# Editing an antibody Fv against acylphosphatase

The target is a bacterial acylphosphatase: MTERQRRYFLVAGRVQGVGFRYFTRATACELGLGGFVRNRPDGLVEIEVEGEVVAMGEFEKAVRKGPPGARVETFTTEPRPLAASSPREFTIAV

The starting Fv, numbered sequentially along each chain: VH: EVQLQQSGADLVKPGASVKLSCTASGFTFINKFMHWVKQRPEQGLEWIGRIYPMFGQTKYDPKFQGKATITTDTSSNTAYLQLSSLTSEDTAVYYCASQDLKPTAGMDYWGQGTSVTVSS VL: DIQMTQSPASLSASVGETVTITCRASGNINYRLAWYQQKQGKSPQLLVYSADRLADGVPSRFSGSGSGTQYSLKINSLQPEDFGSYYCQHFKLGLITFGGGTKLEIK

Backbone model:
């Protein structure tokens, strides 16, 4: 229950210009997760997120669906090392 | 200055519905969680649910599923709480509150509360 | 679903005393806890978020602490305006639960 993980997500499809980053931040905040979301120049959205495993599962489920107006076509994920200290912020990065 | 201004007190009959309003000023309403909280006389706080106005997404405490409906009108910076099939157990003060989109943020701004009295 | 037990339910104290209010969870809540003050006839006001962070404008005599399943709100050198009700609040997976409250009364 209190096990923690950090993961990277790479999201493709109609995912930029549709509020995807705001949706991702709201989802992370509601689930108590830290990290960041960023638009990539190649049209993808990348996410790095850390927290409790159950909340991370709910986060992934929500982001795979995306907000109204988005269409997630591909979704890849990989593990990342935990941050040196647990993040208390989730940001929309540049 | 951030303010949440709620609608005035209501006296309603059992079985009716009521719709409460909460109008925000001094912040970007669309990009906050907006919560509704119930407090029965001489009792504690109960979370009803919240809405994320940007997408109209709601979440409710299971006890309020079917009782409460939260909506927004983003053009007027107003959140609404509709309560249906009123009973004496719905007699309470209802608060709206805003929450920043940060992990572990609290509800930092509260409306003044709206008293609803359900009289038989 | 996490149950929150807030204690004590009521507390009498004198101005100048130090008091502590405790909120215990049935499972690890990992700093996902806030504290609110509600004065008689008024709206709740946020005191502490993220377990140990003071909200803007809150006097430094208030402090939050804790970890895991047990969290506390401490009020040093109690002032007349501190009397009222206090609530802890937890969230998990988007659901929010308030503690049962603590009524702090003047002795």
């Amino acid at each position: 229950m209190t096990e923690r993980q950090r993961r990277y997500f790479l999201v493709a499809g109609r995912v930029q210009g549709v509020g995807f980053r705001y949706f991702t931040r709201a989802t992370a905040c509601e689930l108590g997760l830290g990290g960041f979301v960023r638009n990539r120049p190649d049209g993808l959205v990348e996410i790095e997120v850390e927290g409790e495993v159950v909340a991370m599962g709910e986060f992934e489920k929500a982001v795979r669906k995306g907000p109204p107006g988005a269409r997630v076509e591909t979704f890849t994920t990989e593990p990342r090392p935990l941050a040196a200290s647990s993040p208390r912020e989730f940001t929309i990065a540049v | 200055e951030v303010q949440l201004q709620q609608s005035g007190a209501d006296l309603v009959k059992p079985g009716a519905s009521v719709k409460l309003s909460c109008t925000a000023s001094g912040f970007t309403f669309i990009n906050k969680f907006m919560h509704w909280v119930k407090q029965r006389p001489e009792q504690g706080l109960e979370w009803i649910g919240r809405i994320y106005p940007m997408f109209g997404q709601t979440k409710y405490d299971p006890k309020f599923q079917g009782k409460a409906t939260i909506t927004t009108d983003t053009s007027s910076n107003t959140a609404y709480l509709q309560l249906s099939s009123l009973t004496s157990e719905d007699t309470a003060v209802y608060y709206c509150a805003s929450q920043d989109l940060k992990p572990t943020a609290g509800m930092d701004y509260w409306g003044q509360g709206t008293s609803v009295t359900v009289s038989s | 679903d996490i149950q929150m037990t807030q204690s004590p339910a009521s507390l009498s104290a004198s101005v100048g005393e130090t008091v502590t209010i405790t909120c215990r969870a049935s499972g690890n809540i990992n700093y996902r806890l806030a504290w609110y003050q509600q004065k008689q006839g008024k709206s709740p006001q946020l005191l502490v978020y993220s377990a140990d962070r003071l909200a803007d404008g809150v006097p430094s005599r208030f402090s939050g602490s804790g970890s895991g399943t047990q969290y506390s709100l401490k009020i040093n050198s109690l002032q007349p305006e501190d009397f009222g009700s206090y609530y802890c609040q937890h969230f998990k997976l988007g659901l929010i639960t308030f503690g049962g409250g603590t009524k702090l009364e003047i002795k």

All structures and binding effects here are model predictions, so experiments might tell a different story.

## VL CDR1 and the VH loops

VL Tyr31Lys: good idea or bad idea for binding?

Prediction: neither, really. Binding holds steady, and the starting design remains the incumbent. Tyr31 only grazes target Arg88, and the lysine makes no lasting contact. VL Ser50 and Asp52 lose their hydrogen bond and salt bridge to Arg88, at no evident cost.

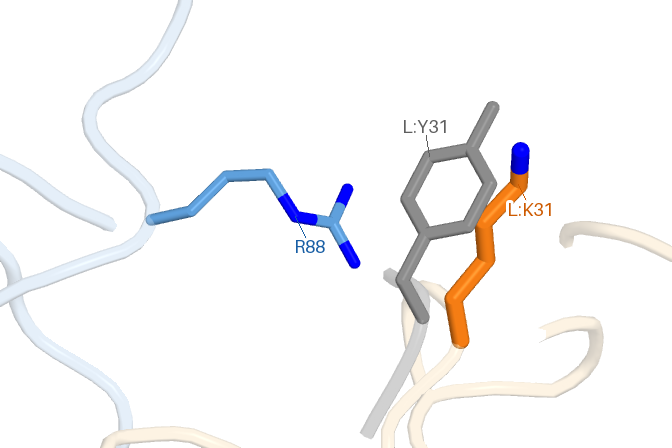
VL Tyr31Lys beside target Arg88, with the old side chain in gray, the new one in orange and target residues in blue. In every panel, a dashed line is a polar contact in that particular model; a bond that most other predictions lack is treated as absent in the text.

Would VH Tyr52Trp make a stronger or weaker binder?

Prediction: much weaker. Tyr52 rests against Ala26 on a target helix, whereas the tryptophan version cannot be placed reliably on the target. The larger ring may not fit, though that is only an inference.

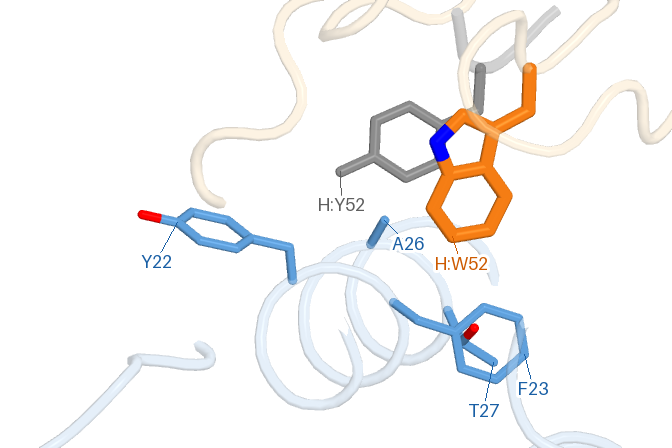
VH Tyr52Trp with target Tyr22, Phe23, Ala26 and Thr27.

Would you expect VH Phe33Tyr, Arg50Lys, Lys59His and Lys102Met together to destabilise the complex?

Prediction: yes, severely. In the incumbent, Phe33 lies against target Ala26 and Glu30, Arg50 forms a salt bridge with Glu30, and both lysines only skim the target. The candidate has no trustworthy bound structure. Disturbing the surroundings of Glu30 is a plausible cause, but no single edit can be blamed.

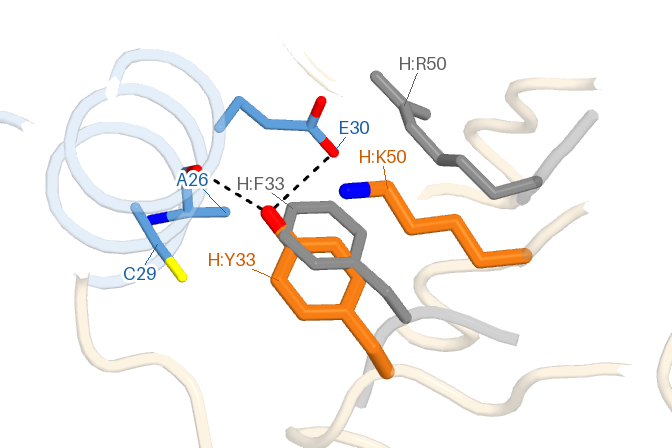
VH Phe33Tyr and Arg50Lys with target Ala26, Cys29 and Glu30.

Is VH Asn31Asp an improvement on the incumbent?

Prediction: yes, and it becomes the new incumbent. Aspartate keeps the asparagine's contact with target Tyr22 and adds a salt bridge to target Arg25. The two side chains are nearly the same shape, so the gain probably comes from the new charge pair.

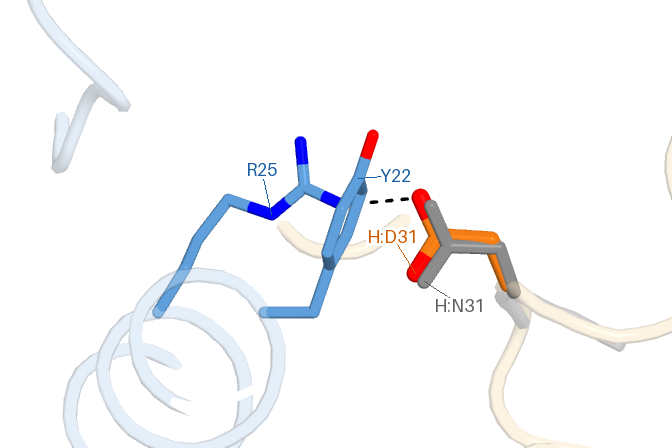
VH Asn31Asp with target Tyr22 and Arg25.

Evaluate VH Thr104Arg: better binder, worse binder or equivalent?

Prediction: equivalent, so it is not kept. The threonine has no stable contact, and the arginine just brushes target Pro87. Packing against target Cys29 passes from VH Pro103 to Leu101, which looks like an even trade.

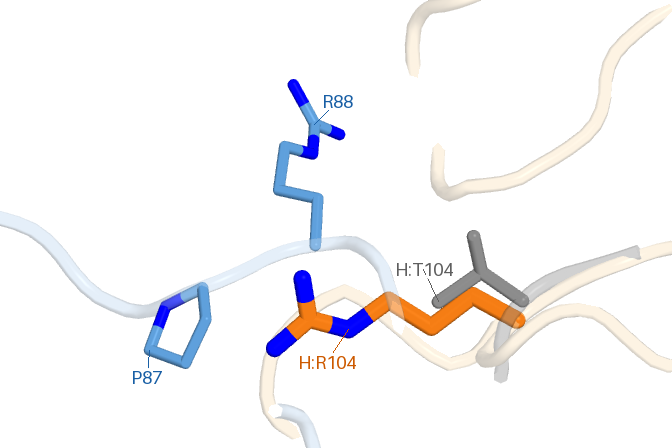
VH Thr104Arg near target Pro87 and Arg88.

VH Asp31Leu, Tyr52Leu and Phe55Leu: good idea or bad idea?

Prediction: bad idea; binding drops sharply. Leu31 loses the salt bridge to target Arg25 and hardly reaches Tyr22. Leu52 still meets target Ala26, but where Phe55 spans target Gly19, Phe23, Pro67 and Pro68, Leu55 holds only Phe23. The VL bonds to target Arg88 also go, and new hydrogen bonds elsewhere do not compensate. Leucine is hydrophobic, but it seems a poor substitute for a charge or a broad ring.

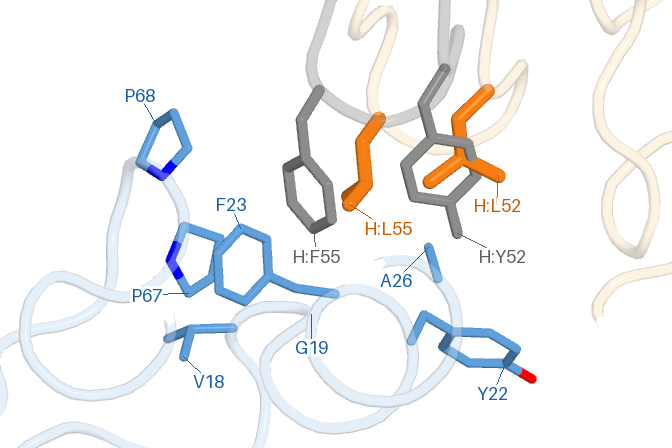
VH Phe55Leu and Tyr52Leu with target residues including Gly19, Phe23, Ala26, Pro67 and Pro68.

## The CDR3 loops and their neighbours

With VH Thr28Asn, Gln57Glu and Pro103Tyr plus VL Phe91Gln, is the binder stronger or weaker?

Prediction: neither, and the incumbent stays. Pro103 touches target Cys29, Gly32, Leu33, Arg88 and Glu89, while Tyr103 only grazes Cys29. Glu57 gives up packing on target Phe23 and brings a negative charge near Glu30. VH 28 and VL 91 contribute little before or after. A new salt bridge from VL Arg53 to target Glu89, and VL Tyr31 settling against Arg88, may offset the losses.

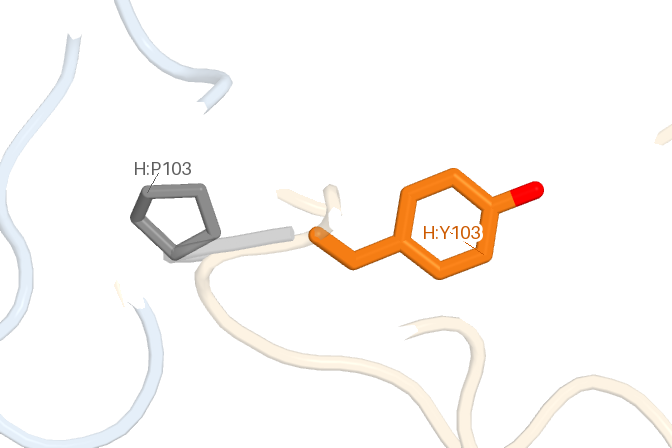
VH Pro103Tyr, with the old binder laid onto the new pose and no target residue close enough to draw.

Would VH Met54Val, Phe55Tyr, Gln57Met and Pro103Gln destabilise the complex?

Prediction: yes, they likely would. Tyr55 keeps most of the ring's packing and hydrogen-bonds to the backbone of target Gly19, and Met57 still meets Phe23. However, the shorter Val54 loses target Tyr22, and Gln103 retains little of the proline's contact. Which edit costs most is unresolved.

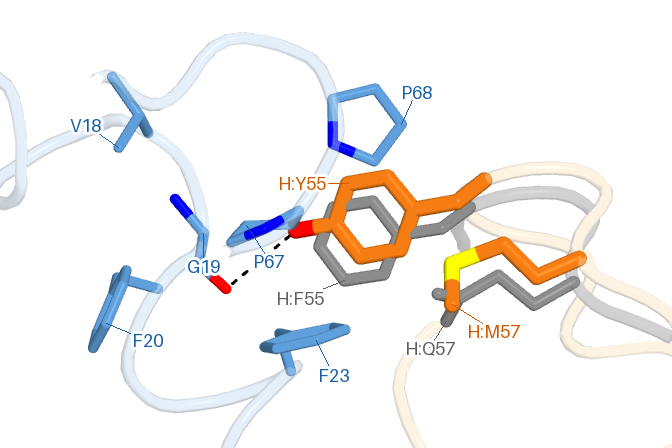
VH Phe55Tyr and Gln57Met with target residues including Gly19, Phe23, Pro67 and Pro68.

Do VH Asp31Trp and Pro103Trp with VL Arg53Asp and Phe91Arg improve on the incumbent?

Prediction: no, they are a large step backward. Trp31 touches target Tyr22 but cannot form a salt bridge with Arg25, and Asp53 loses the arginine's contact with target Arg88. Trp103 covers less of the target than proline, though it bonds to the Arg88 backbone. Arg91 gains packing on target Cys29 and Glu30 and a bond to the Cys29 backbone. The lost salt bridge is one likely contributor to the drop.

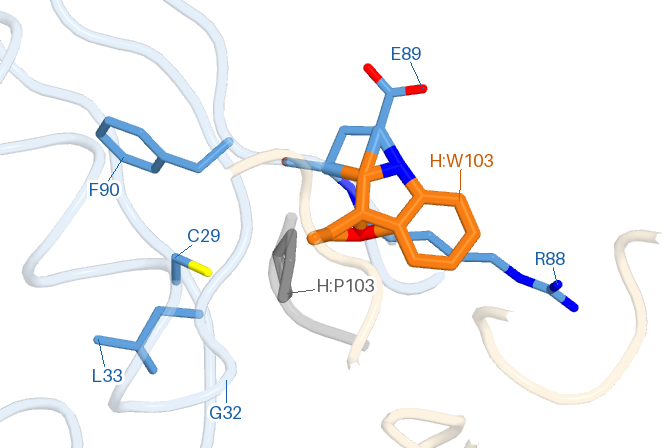
VH Pro103Trp with target Cys29, Gly32, Leu33, Arg88, Glu89 and Phe90.

Evaluate VH Thr104Arg with VL Asn30Asp, Arg32Gln and Phe91Arg: better, worse or equivalent?

Prediction: better, and all four edits carry forward. Arg91 presses against target Glu30, which the phenylalanine only skimmed, and VL Asn28 gains a hydrogen bond to target Thr2. Other changes look unhelpful: Gln32 gives up a salt bridge to target Glu52, Asp30 stays marginal, and Arg104 sits near the like-charged target Arg88. The contacts do not fully explain the gain. Thr104Arg was neutral alone, so the other edits, or the combination, probably matter.

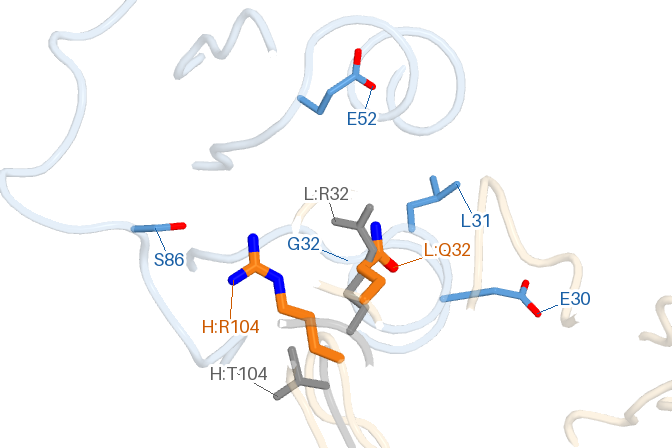
VH Thr104Arg and VL Arg32Gln with target Glu30, Leu31, Gly32, Glu52 and Ser86.

## The CDR2 loops and nearby positions

VH Tyr52Arg with VL Ser50Phe, Arg53Ser and Gly94Asn: good idea or bad idea?

Prediction: bad idea; binding falls. Arg52 keeps target Ala26 and adds a hydrogen bond to Thr27 and a salt bridge to Glu30, which Asn94 now touches too. But VL 50 and 53 both let go of target Arg88, and VH Phe55 slips off target Phe23. New polar bonds may not repay such losses, particularly since they must displace water to form.

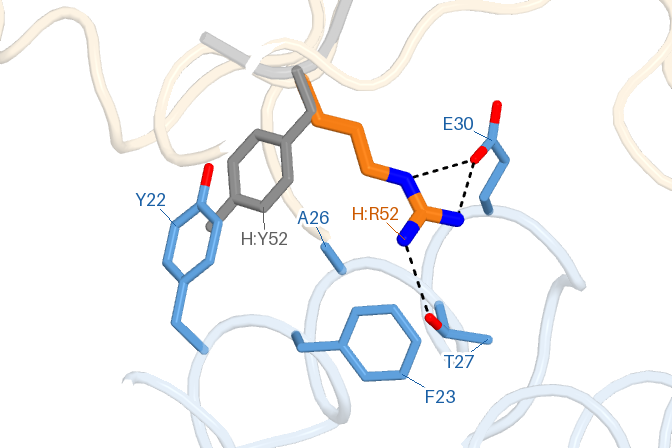
VH Tyr52Arg with target Tyr22, Phe23, Ala26, Thr27 and Glu30.

Would VH Tyr52Arg, Met54Gln, Phe55Tyr and Gln57Leu give a stronger or weaker binder?

Prediction: far weaker. Arg52 and Tyr55 hydrogen-bond to target Thr27 and the Gly19 backbone, respectively. Meanwhile Gln54 and Leu57 loosen the packing on target Tyr22 and Phe23, and VH Asp31 loses its salt bridge to Arg25. Again, extra hydrogen bonds accompany a poorer fit along the helix.

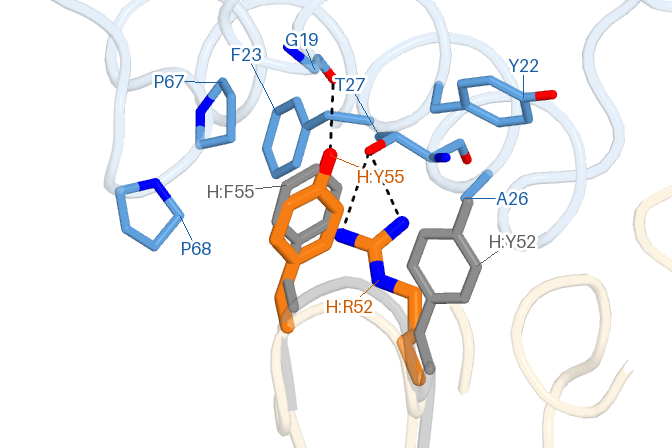
VH Phe55Tyr and Tyr52Arg with target residues including Gly19, Phe23, Ala26 and Thr27.

Would you expect VH Gly56Ser and Pro103Tyr with VL Ile29Val to destabilise the complex?

Prediction: no, it is likely stabilised, and this candidate becomes the incumbent. None of the new side chains holds a steady contact, and the proline's broad packing disappears. Instead, VH Arg104 packs against target Gly32, bonds to its backbone and escapes the repulsion from Arg88, while VH Leu101 reaches target Arg25. Removing the proline may let the loop resettle, although the three edits cannot be separated.

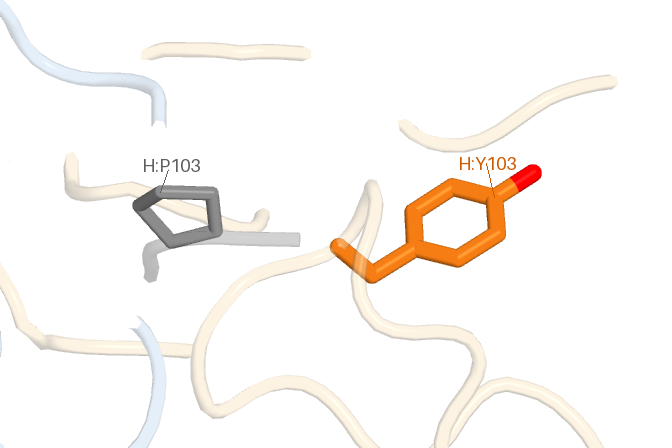
VH Pro103Tyr, with the previous binder overlaid on the new pose and no target residue near enough to show.

Is VH Phe55Met with VL Tyr31His and Arg91Ile an improvement?

Prediction: no, a step backward. His31 still meets target Arg88, but Met55 misses target Pro68, and VH Asp31 comes off Tyr22. In the incumbent, Arg91 hydrogen-bonds to the backbone of target Cys29 and Glu30. Isoleucine's side chain cannot do that and keeps only the packing on Glu30, a plausible part of the loss.

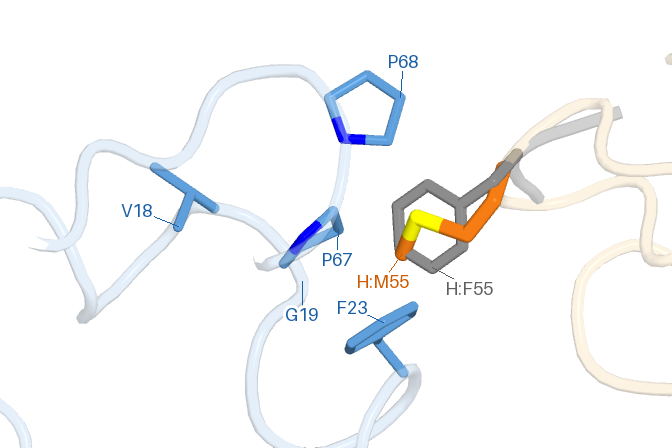
VH Phe55Met with target Val18, Gly19, Phe23, Pro67 and Pro68.

## The CDR1 loops and adjoining contacts

Evaluate VL Tyr31Trp: better, worse or equivalent?

Prediction: equivalent, so tyrosine stays. Either ring lies against target Arg88. Together with the earlier lysine result, this suggests a tolerant position.

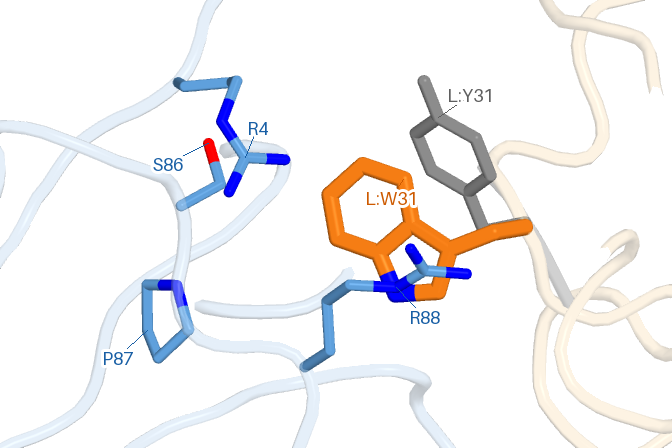
VL Tyr31Trp with target Arg4, Ser86, Pro87 and Arg88.

VH Phe33Lys: good idea or bad idea?

Prediction: bad idea; binding plummets. Lysine gains a salt bridge to target Glu30 and a bond to the Ala26 backbone, but gives up the ring's packing on both. VH Asp31, Leu101 and Arg104 also lose packing contacts. A flexible, charged chain apparently cannot replace a flat hydrophobic surface here.

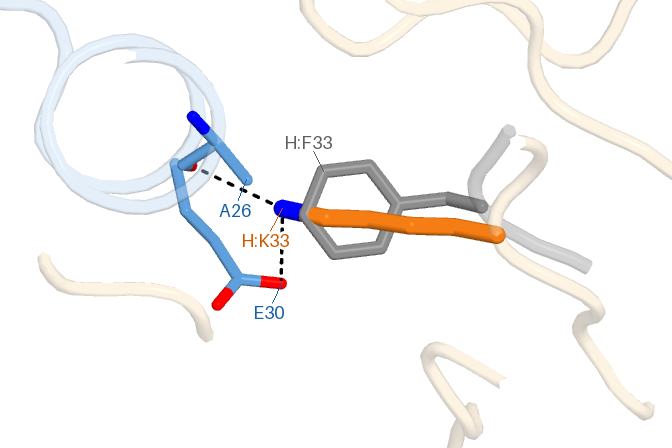
VH Phe33Lys with target Ala26 and Glu30.

Would VH Phe33Tyr make a stronger or weaker binder?

Prediction: neither, so phenylalanine stays. Tyrosine preserves the packing on target Ala26 and Glu30 and adds a bond to the Ala26 backbone, while VH Asp31 and Arg104 lose some packing. Lysine makes that bond too, so the ring appears to be what counts. This also hints that Phe33Tyr was not the sole cause of the earlier four-edit collapse.

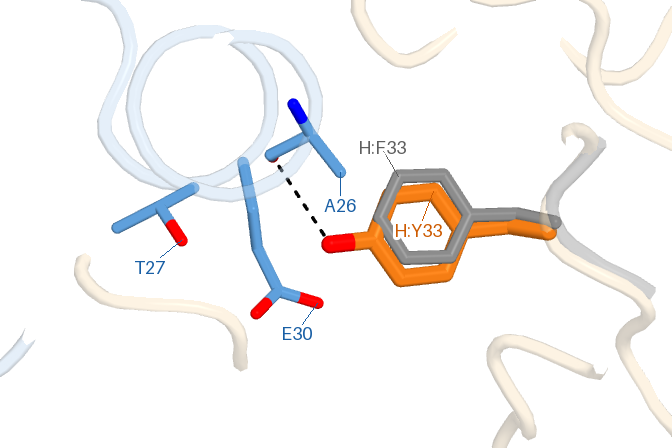
VH Phe33Tyr with target Ala26, Thr27 and Glu30.

Would VH Phe55Trp and Gln99Asn with VL Tyr31Leu and Arg91Lys destabilise the complex?

Prediction: yes, probably, and the incumbent stands. Trp55 trades target Gly19 for Tyr22, Asn99 loses a faint touch on target Cys29, and Leu31 still meets Arg88. Lys91 forms a salt bridge with target Glu30 but lacks the arginine's backbone bonds, and VH Arg104 loses its hold on Arg88. Positive charge alone may not be enough at VL 91.

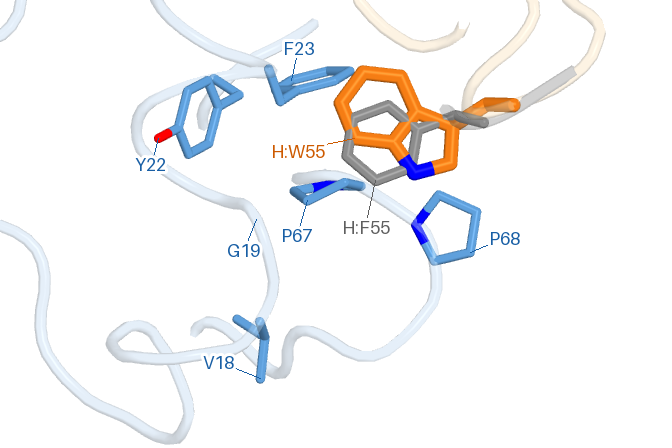
VH Phe55Trp with target residues including Gly19, Tyr22, Phe23, Pro67 and Pro68.

## The whole interface

The best design carries VH Asn31Asp, Gly56Ser, Pro103Tyr and Thr104Arg, plus VL Ile29Val, Asn30Asp, Arg32Gln and Phe91Arg. It is predicted to bind far better than the starting Fv, with a confidently modelled interface.

Its sequence: VH: EVQLQQSGADLVKPGASVKLSCTASGFTFIDKFMHWVKQRPEQGLEWIGRIYPMFSQTKYDPKFQGKATITTDTSSNTAYLQLSSLTSEDTAVYYCASQDLKYRAGMDYWGQGTSVTVSS VL: DIQMTQSPASLSASVGETVTITCRASGNVDYQLAWYQQKQGKSPQLLVYSADRLADGVPSRFSGSGSGTQYSLKINSLQPEDFGSYYCQHRKLGLITFGGGTKLEIK

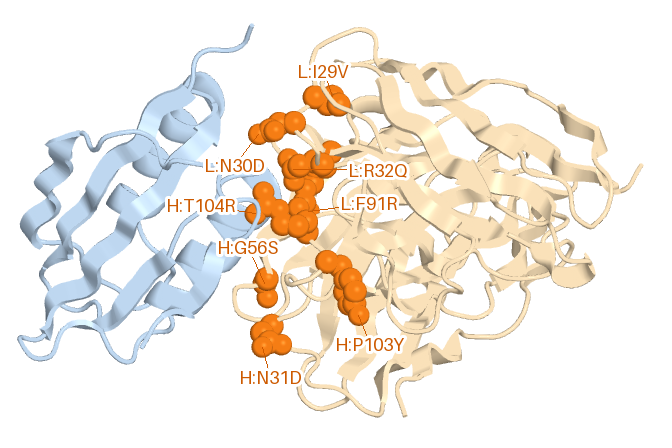
The final complex, with the target in pale blue, the binder in pale orange and side chains that differ from the start as orange spheres.

The predictions favour close packing along the target helix from Tyr22 to Glu30. That means a phenylalanine or tyrosine ring at VH 33, with VH Tyr52, Met54 and Leu101 alongside and VH Phe55 spanning target Gly19, Phe23, Pro67 and Pro68. They also favour matched charges: VH Asp31 opposite target Arg25, the only gain traced to a single edit, and VH Arg50 opposite target Glu30.

Arginines at VL 91 and VH 104 hydrogen-bond to the target backbone between Cys29 and Leu33, with Arg104 also reaching Arg88, though their benefit appears only in combinations. Around the edge, VL Asp30, Asp52, Arg53 and Lys92 pair with target Arg4, Arg88, Glu89 and Glu52, respectively, and VL Leu93 covers target Val54 and Ala55. VL 31 accepts varied side chains, and VH 103 need not touch the target.

The clearest predicted things to avoid are lysine at VH 33 and tryptophan at VH 52. Candidates that replace VH Asp31, Met54, Phe55 or VL Arg91 also fare worse, always alongside other edits. On this target, the predictions seldom reward a new polar bond bought at the cost of good packing.